# An antibody Fv against a Devosia DUF86 protein

A glutamate sits in a short loop between two helices of the target, a DUF86 domain-containing protein from an unclassified Devosia. Its charged side chain borders a largely nonpolar patch, and the starting antibody Fv covered both. Nothing was tested at the bench: the structures and all effects on binding are a model's predictions.

Target sequence, possibly one domain of the protein: MIDERLAVYLDVMKDASAHAMAFVEGLSKDEFLRDEKTKAAVAMCFIRIGEGTARIEQRLPDFIAGHPDWPWNEIRAMRNRSAHDYEQLNFDTIWVTLHTSVPRLYALIDALGPLDPRDHSGS

Starting Fv: VH: QVQLQQSGAELVKPGASVKLSCTPSGFSSKLFVAQWVKQRPEQGLEWIGRISPLIDDAKYDPKFQGKATITADTSSNTAYLQLSSLTSEDTAVYYCASRYYYPGLGGGLAYWGQGTTVTVSS VL: DIEMTQSPSSLGVSVGEKVTMSCKSSQNLSDDSDGKNYLAWYQQKPGQSPKLLIYWASTRDSGVPDRFTGTGSGTDFTLTISSVKAEDLAVYYCQQNYGGPLTFGAGTKLELK

Co-folded model of the target and the binder:
């Protein structure tokens, strides 16, 4: 049985990952770096992913321990980096993360299937 | 498994407009961005533009601005391509396509609809 | 727009033959931060939708046979079929997925000699 809080946290992270990827769809790195609205939107998505991850780490550490191949450290670093000095946001690093860890995180959450513990479609 | 269902063939008159649709199935929990591609008879592929129904954001190749209007219905995850002021040059098959978002961004177009034939008769 | 140039426009081949075809872009398709080349290859048989073969210049899509190999980087890319089968007779398109309008090459038609 999946914890209802875990389902909520993962759903928020999945949604934020999907939005981040949609915002940058079809952009080159140079186009992204020149697009202030898109950079702000992506930064907010990263904050949402990081907050979901922090909640799982705090309340459901067994899930983190059971999934060591998930990109927890990269996601955690993104949130912590932006908390204290917005001038220090590194959009080159965000761009790399958009192309690596974010798609991977989305796919890993999607592979868990429906997050409702009472969903009988698969059982 | 994953399929992009396109609307049926269109026979239309010069000067008219037509609106084509593309609806994903088997995408219940996946990101969908619809890419529209034109192929004239015995010709190559031309990218028209794309839309993300999630954020309702359309982008176009400049060659198709004024000709094509791409919209989406976010609730049904359906994308639309409207072609205006039709001429014989618009006679083509119009494909809807979408990419994987795993293992990363910028991959190729993995999913293709069956195509919609638009015939502009004089 | 990033222009994509394919050569040759057509190739006559025999079953079992090794073939190569070229795709060149007007701009570098690599991203310095991840090292990937944002180039895809498609196969299109008559009356069918295009089928993805290769993305990121050299990654085969799932289910694509080993005889298809993509190589190259920057602006110069090659698709190789190590031993052509009759089912490989098609038009092959490259496409840049780097940015701006996502443009295709004009295609290379692979046909029996």
């Amino acid at each position: 049985m999946i914890d209802e809080r875990l389902a909520v946290y993962l759903d928020v992270m999945k949604d934020a990952s999907a939005h981040a990827m949609a915002f940058v769809e079809g952009l080159s790195k140079d186009e992204f770096l020149r697009d202030e609205k898109t950079k702000a939107a992506v930064a907010m998505c990263f904050i949402r992913i990081g907050e979901g991850t922090a909640r799982i780490e705090q309340r459901l550490p067994d899930f983190i321990a059971g999934h060591p191949d998930w990109p927890w450290n990269e996601i955690r670093a993104m949130r912590n980096r932006s908390a204290h000095d917005y001038e220090q946001l590194n959009f080159d690093t965000i761009w790399v993360t958009l192309h690596t860890s974010v798609p991977r995180l989305y796919a890993l959450i999607d592979a868990l299937g429906p997050l409702d513990p009472r969903d009988h479609s698969g059982s | 498994q994953v399929q992009l269902q396109q609307s049926g063939a269109e026979l239309v008159k010069p000067g008219a407009s037509v609106k084509l649709s593309c609806t994903p199935s088997g995408f219940s929990s996946k990101l969908f961005v619809a890419q529209w591609v034109k192929q004239r008879p015995e010709q190559g592929l031309e990218w028209i533009g794309r839309i993300s129904p999630l954020i309702d954001d359309a982008k176009y190749d400049p060659k198709f601005q004024g000709k094509a209007t791409i919209t989406a219905d976010t609730s049904s995850n359906t994308a639309y391509l409207q072609l205006s002021s039709l001429t014989s040059e618009d006679t083509a098959v119009y494909y809807c396509a979408s990419r994987y978002y795993y293992p990363g961004l910028g991959g190729g177009l993995a999913y293709w609809g069956q195509g919609t034939t638009v015939t502009v008769s004089s | 727009d990033i222009e994509m140039t394919q050569s040759p426009s057509s190739l006559g081949v025999s079953v079992g033959e090794k073939v190569t075809m070229s795709c060149k872009s007007s701009q570098n398709l690599s991203d310095d931060s991840d090292g990937k080349n944002y180039l895809a290859w498609y196969q299109q048989k008559p009356g069918q939708s295009p089928k993805l073969l290769i993305y990121w210049a050299s990654t085969r899509d799932s289910g694509v046979p080993d005889r298809f190999t993509g190589t190259g980087s920057g602006t110069d890319f090659t698709l190789t079929i190590s031993s052509v089968k009759a089912e490989d007779l098609a038009v092959y398109y490259c496409q840049q997925n780097y940015g701006g309008p996502l443009t295709f090459g004009a295609g290379t038609k692979l046909e029996l000699k």

Numbering is sequential along each chain. The prefixes H: and L: mark the antibody's heavy and light chains, and unprefixed residues belong to the target.

The loop glutamate, Glu25, initially formed a salt bridge with H:Arg99 and hydrogen bonds with H:Gln35, H:Tyr101 and, through its backbone, H:Arg50. CDR-H2 lay along the preceding helix, from Ala18 to Phe23, while CDR-H3 reached across Met21 to a second helix bearing His99. A script chose the substitutions, and each trial was compared with the best design up to that point, called the working design.

## The Glu25 loop and the preceding helix

The first trial, L:Gly100Ser in CDR-L3, made the Fv less likely to bind, by the model. The glycine backbone had formed a hydrogen bond with Glu31, whereas serine only grazed Gly26. Losing that bond without a useful replacement may account for the decline, and glycine was retained.

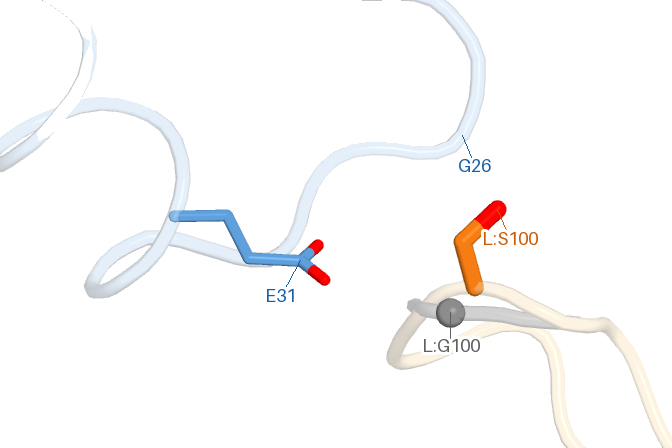
L:Gly100Ser with Gly26 and Glu31, showing the old side chain in gray, the new one in orange and target residues in blue. Here and below, any dashes link polar atoms that lie close in one sampled model; some don't hold up in repeat predictions, and the text doesn't count them.

With H:Leu54Ser in CDR-H2, predicted binding became far less likely. Leucine had rested against Ala18 and His19, and serine exchanged those contacts for a hydrogen bond to His19. H:Leu31 also lost Met21, although some other contacts appeared. A small hydroxyl side chain was evidently a poor substitute for nonpolar cover on this helix, so leucine stayed.

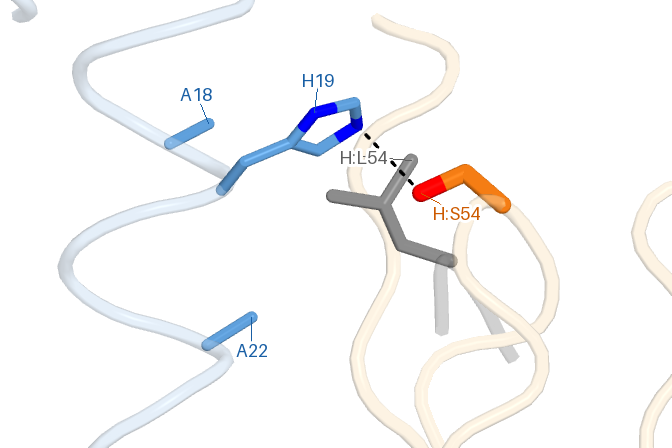
H:Leu54Ser with Ala18, His19 and Ala22.

H:Ser52Thr, in the same loop, raised the modelled likelihood of binding. Serine had scarcely reached Ala22, but threonine, which carries an extra methyl group, settled against it. H:Lys30 and H:Leu31 both gained contact with Ala18. The closer fit to these alanines apparently outweighed losses elsewhere, including the hydrogen bond from H:Gln35 to Glu25. Threonine entered the working design.

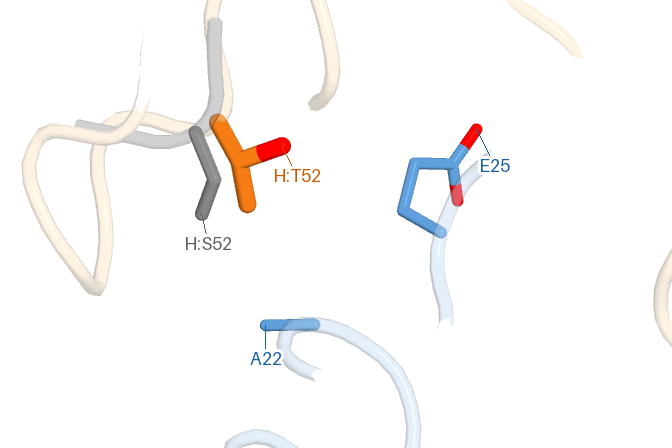
H:Ser52Thr with Ala22 and Glu25.

## The light-chain side of the site

The model rated the Fv more likely to bind after L:Asp34Ile in CDR-L1. Aspartate had made no lasting contact with the target, while isoleucine lay against Val96 and His99. A branched hydrocarbon can cover a valine and the face of a histidine ring without burying a charge, which probably explains the gain. This substitution was carried forward too.

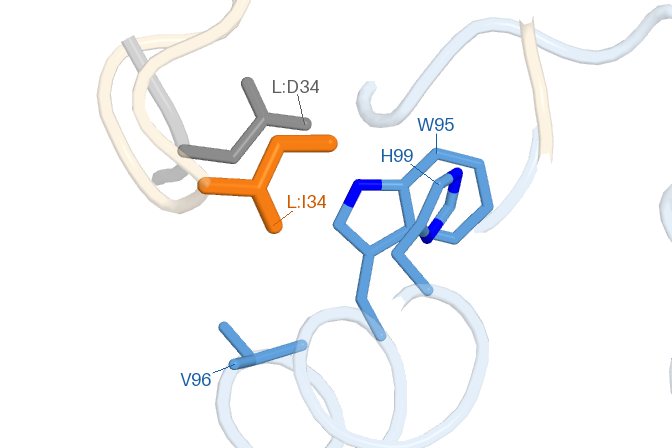
L:Asp34Ile with Trp95, Val96 and His99.

L:Gly100Tyr left the Fv about as likely to bind, by the model. In the working design, glycine now only brushed Gly26 and Glu31, and tyrosine made firmer contact with Gly26. The position could therefore accommodate a large ring, so bulk alone is unlikely to explain the earlier serine result. By this stage there was also no steady bond to Glu31 to lose. Glycine remained.

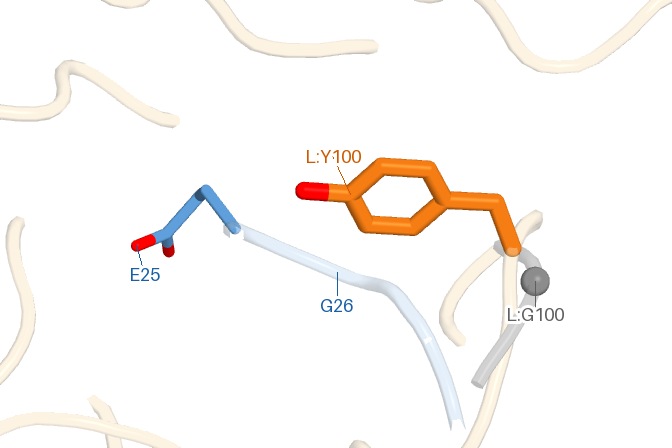
L:Gly100Tyr with Glu25 and Gly26.

## CDR-H2 and the margins of the interface

H:Ile55Ser made binding much less likely in the prediction. Isoleucine had covered Ala22 and Phe23, but serine held no steady contact, and neighbouring H:Leu54 lost Ala18. Hydrogen bonds to Glu25 and Glu31 returned elsewhere without rescuing the design. As at position 54, polar gains did not seem to repay the loss of nonpolar contact, and the substitution was rejected.

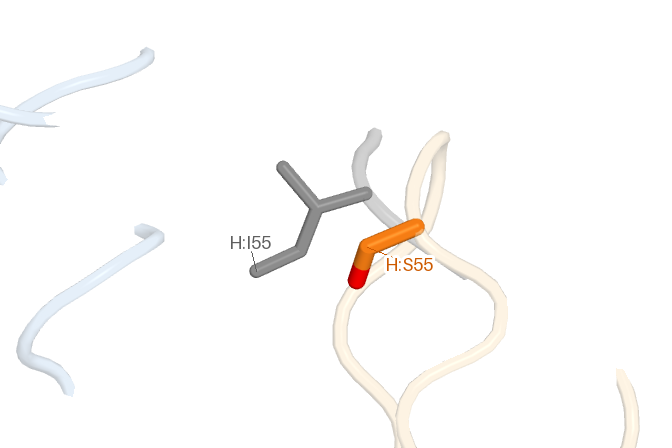
H:Ile55Ser, with the old binder superimposed on the new pose and no target residue near enough to draw.

The computed likelihood of binding hardly moved with H:Phe27Ala in CDR-H1. Neither side chain engaged the target consistently. Nearby, H:Phe32 picked up Met21 and Ala22, while H:Lys30 lost a salt bridge to Asp15 that the working design had acquired. These indirect changes may have offset one another. Phenylalanine was kept.

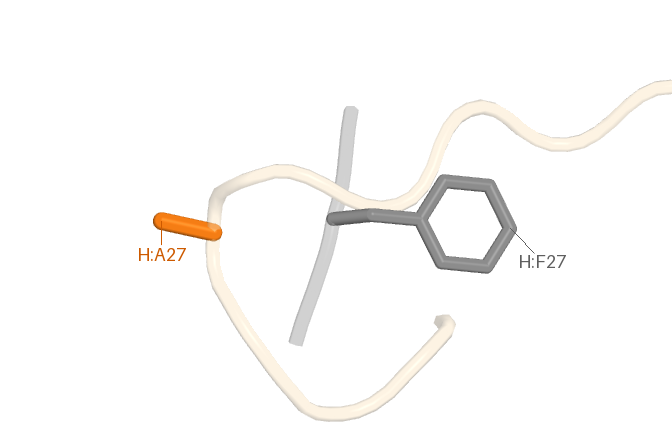
H:Phe27Ala, with the old binder overlaid on the new pose and no target residue within drawing range.

L:Lys36Asn in CDR-L1 left the Fv neither more nor less likely to bind, as modelled. Both residues lacked a stable target contact, although L:Ile34 gained one with Trp95. The positive charge appeared to contribute little here, and the working design was unchanged.

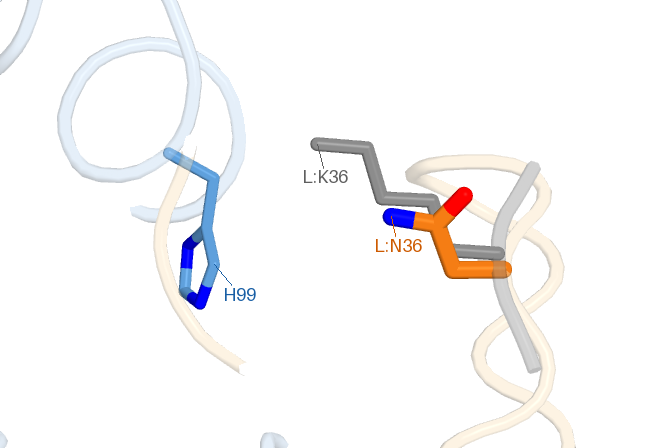
L:Lys36Asn with His99.

The pair H:Arg50Asp/H:Leu54Gly was far less likely to bind, according to the model. Arginine had lain against Glu25 and bonded to its backbone, and leucine had spanned Ala18, His19 and Ala22. Neither replacement maintained contact. Aspartate put a negative charge where a positive one had faced the glutamate, while glycine removed a hydrophobic side chain entirely. Either could have been harmful, and this trial could not separate them. Both were discarded.

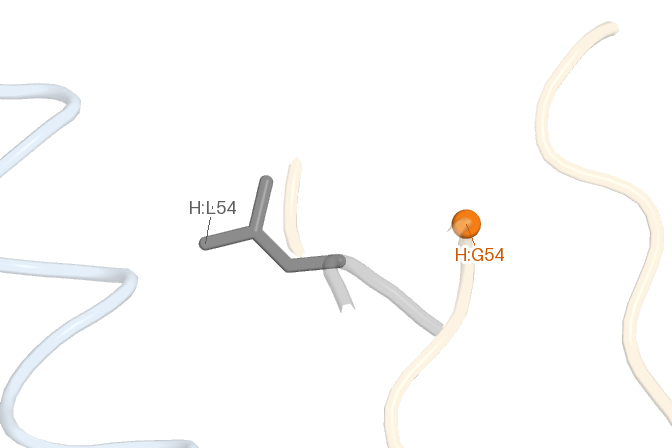
H:Leu54Gly, with the old binder superimposed on the new pose and no target residue close enough to show.

## Around Met21 and Lys29

Together, H:Tyr101Gln/H:Leu105Phe in CDR-H3 made the Fv more likely to bind, by the model. The tyrosine by then only skimmed Met21 and Pro103, and glutamine had no steady contact. Phenylalanine preserved leucine's contacts with Met21 and His99 and added Val24, while H:Tyr102 traded Arg104 for Tyr106. A broader ring plausibly fitted the nonpolar surface between the helices better, but neither substitution was tried alone, so the credit belongs to the pair. Both were adopted.

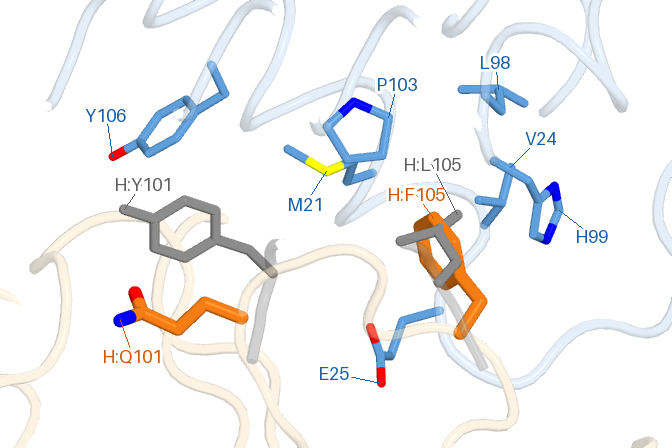
H:Tyr101Gln/H:Leu105Phe with surrounding target residues, including Met21, Val24, His99 and Pro103.

H:Arg50Asn/L:Ser33Trp lowered the predicted likelihood of binding. Asparagine made neither of arginine's contacts with Glu25. In CDR-L1, tryptophan gave up serine's hydrogen bond to Lys29 but spread over Lys29, Asp92 and Val96. The added surface apparently failed to compensate for the lost interactions, though the blame could not be assigned to one chain. The pair was set aside.

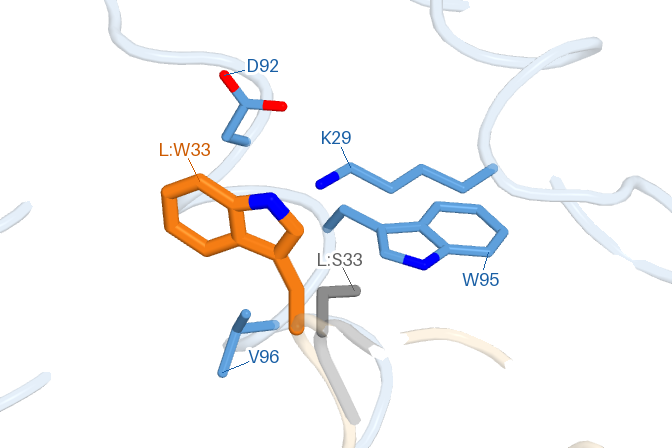
L:Ser33Trp with Lys29, Asp92, Trp95 and Val96.

## CDR-H2 and CDR-L3 on either side of the loop

After H:Ile55Leu, the model judged binding less likely. Leucine touched Ala22 and Phe23 just as isoleucine had, so the contacts did not explain the difference. Taken with the serine result, this suggested that the position needed both nonpolar bulk and a particular shape, perhaps isoleucine's branch near the backbone. Isoleucine stayed.

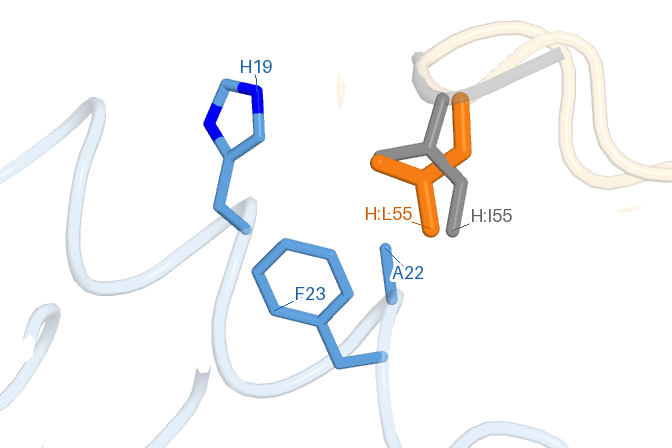
H:Ile55Leu with His19, Ala22 and Phe23.

A steep fall in the modelled likelihood of binding followed H:Leu54Pro/L:Tyr98Leu. Proline touched His19 and Phe23 in place of Ala18 and His19, and H:Leu31 lost Met21 and Tyr106. In CDR-L3, leucine preserved tyrosine's contact with Ser28 and added a hydrogen bond between the backbones. Proline, which constrains a loop, was the likelier culprit given the earlier results at position 54, but it was not isolated. Neither substitution was kept.

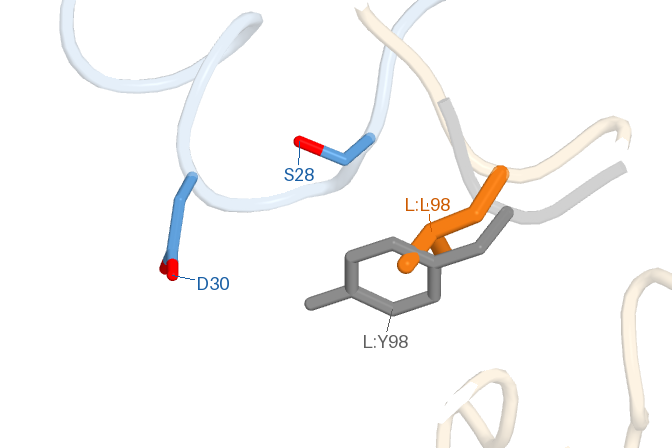
L:Tyr98Leu with Ser28 and Asp30.

L:Tyr98Ser made little difference to how likely the model considered binding. Tyrosine's packing against Ser28 gave way to a hydrogen bond between the two backbones. Such a bond needs no particular side chain, which may be why the ring was dispensable. The working design retained tyrosine.

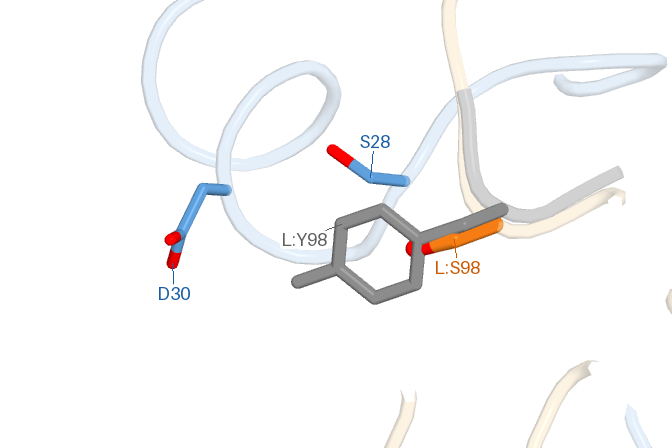
L:Tyr98Ser with Ser28 and Asp30.

On its own, H:Leu54Gly left the Fv far less likely to bind, by the model. The contacts with Ala18 and His19 vanished and the pose shifted. H:Leu31 came away from Met21 and Tyr106, and H:Arg50 no longer lay against Glu25. Leucine thus seemed to help seat the whole heavy chain, and it was retained. Its removal might have been enough to explain the earlier decline with H:Arg50Asp/H:Leu54Gly.

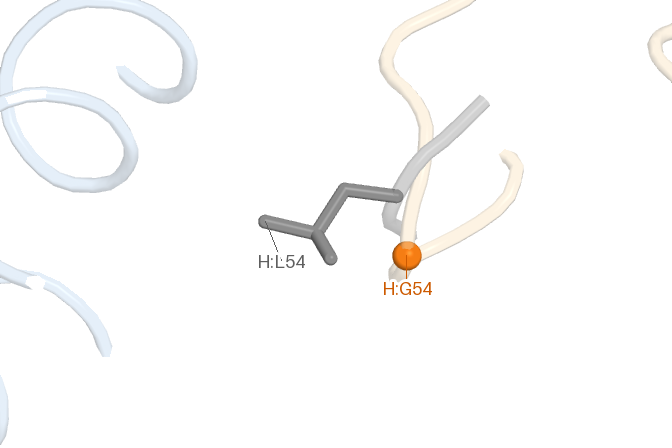
H:Leu54Gly, with the old binder overlaid on the new pose and no target residue near enough to appear.

## What the target wants from a binder

The best design carried H:Ser52Thr/H:Tyr101Gln/H:Leu105Phe/L:Asp34Ile. By the model, it was far more likely to bind than the starting Fv, and its interface was predicted with confidence.

Final Fv: VH: QVQLQQSGAELVKPGASVKLSCTPSGFSSKLFVAQWVKQRPEQGLEWIGRITPLIDDAKYDPKFQGKATITADTSSNTAYLQLSSLTSEDTAVYYCASRYQYPGFGGGLAYWGQGTTVTVSS VL: DIEMTQSPSSLGVSVGEKVTMSCKSSQNLSDDSIGKNYLAWYQQKPGQSPKLLIYWASTRDSGVPDRFTGTGSGTDFTLTISSVKAEDLAVYYCQQNYGGPLTFGAGTKLELK

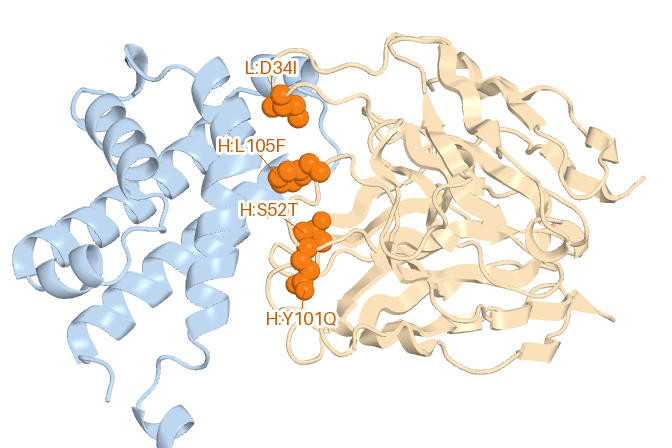
The final complex, with the target in pale blue, the binder in pale orange and side chains that differ from the start as orange spheres.

Above all, the predictions favored close nonpolar cover of the helix from Ala18 to Phe23, supplied by H:Leu54, H:Ile55 and the methyl-bearing H:Thr52. They also favored a hydrophobic side chain at L:34 against Val96 and His99. The aromatic H:Phe105, spanning Met21, Val24 and His99, was supported in combination with H:Gln101.

Around this core, H:Arg50 and H:Arg99 met Glu25, H:Lys30 paired with Asp15, and L:Ser33 bonded to Lys29. These polar partners seem worth preserving, although none was changed alone. Positions H:27, L:36 and L:98 tolerated smaller side chains, while L:100 accepted tyrosine but fared worse with serine. The clearest changes to avoid, by the model, were small or polar residues at H:54 and H:55, where even exchanging isoleucine for leucine carried a predicted cost.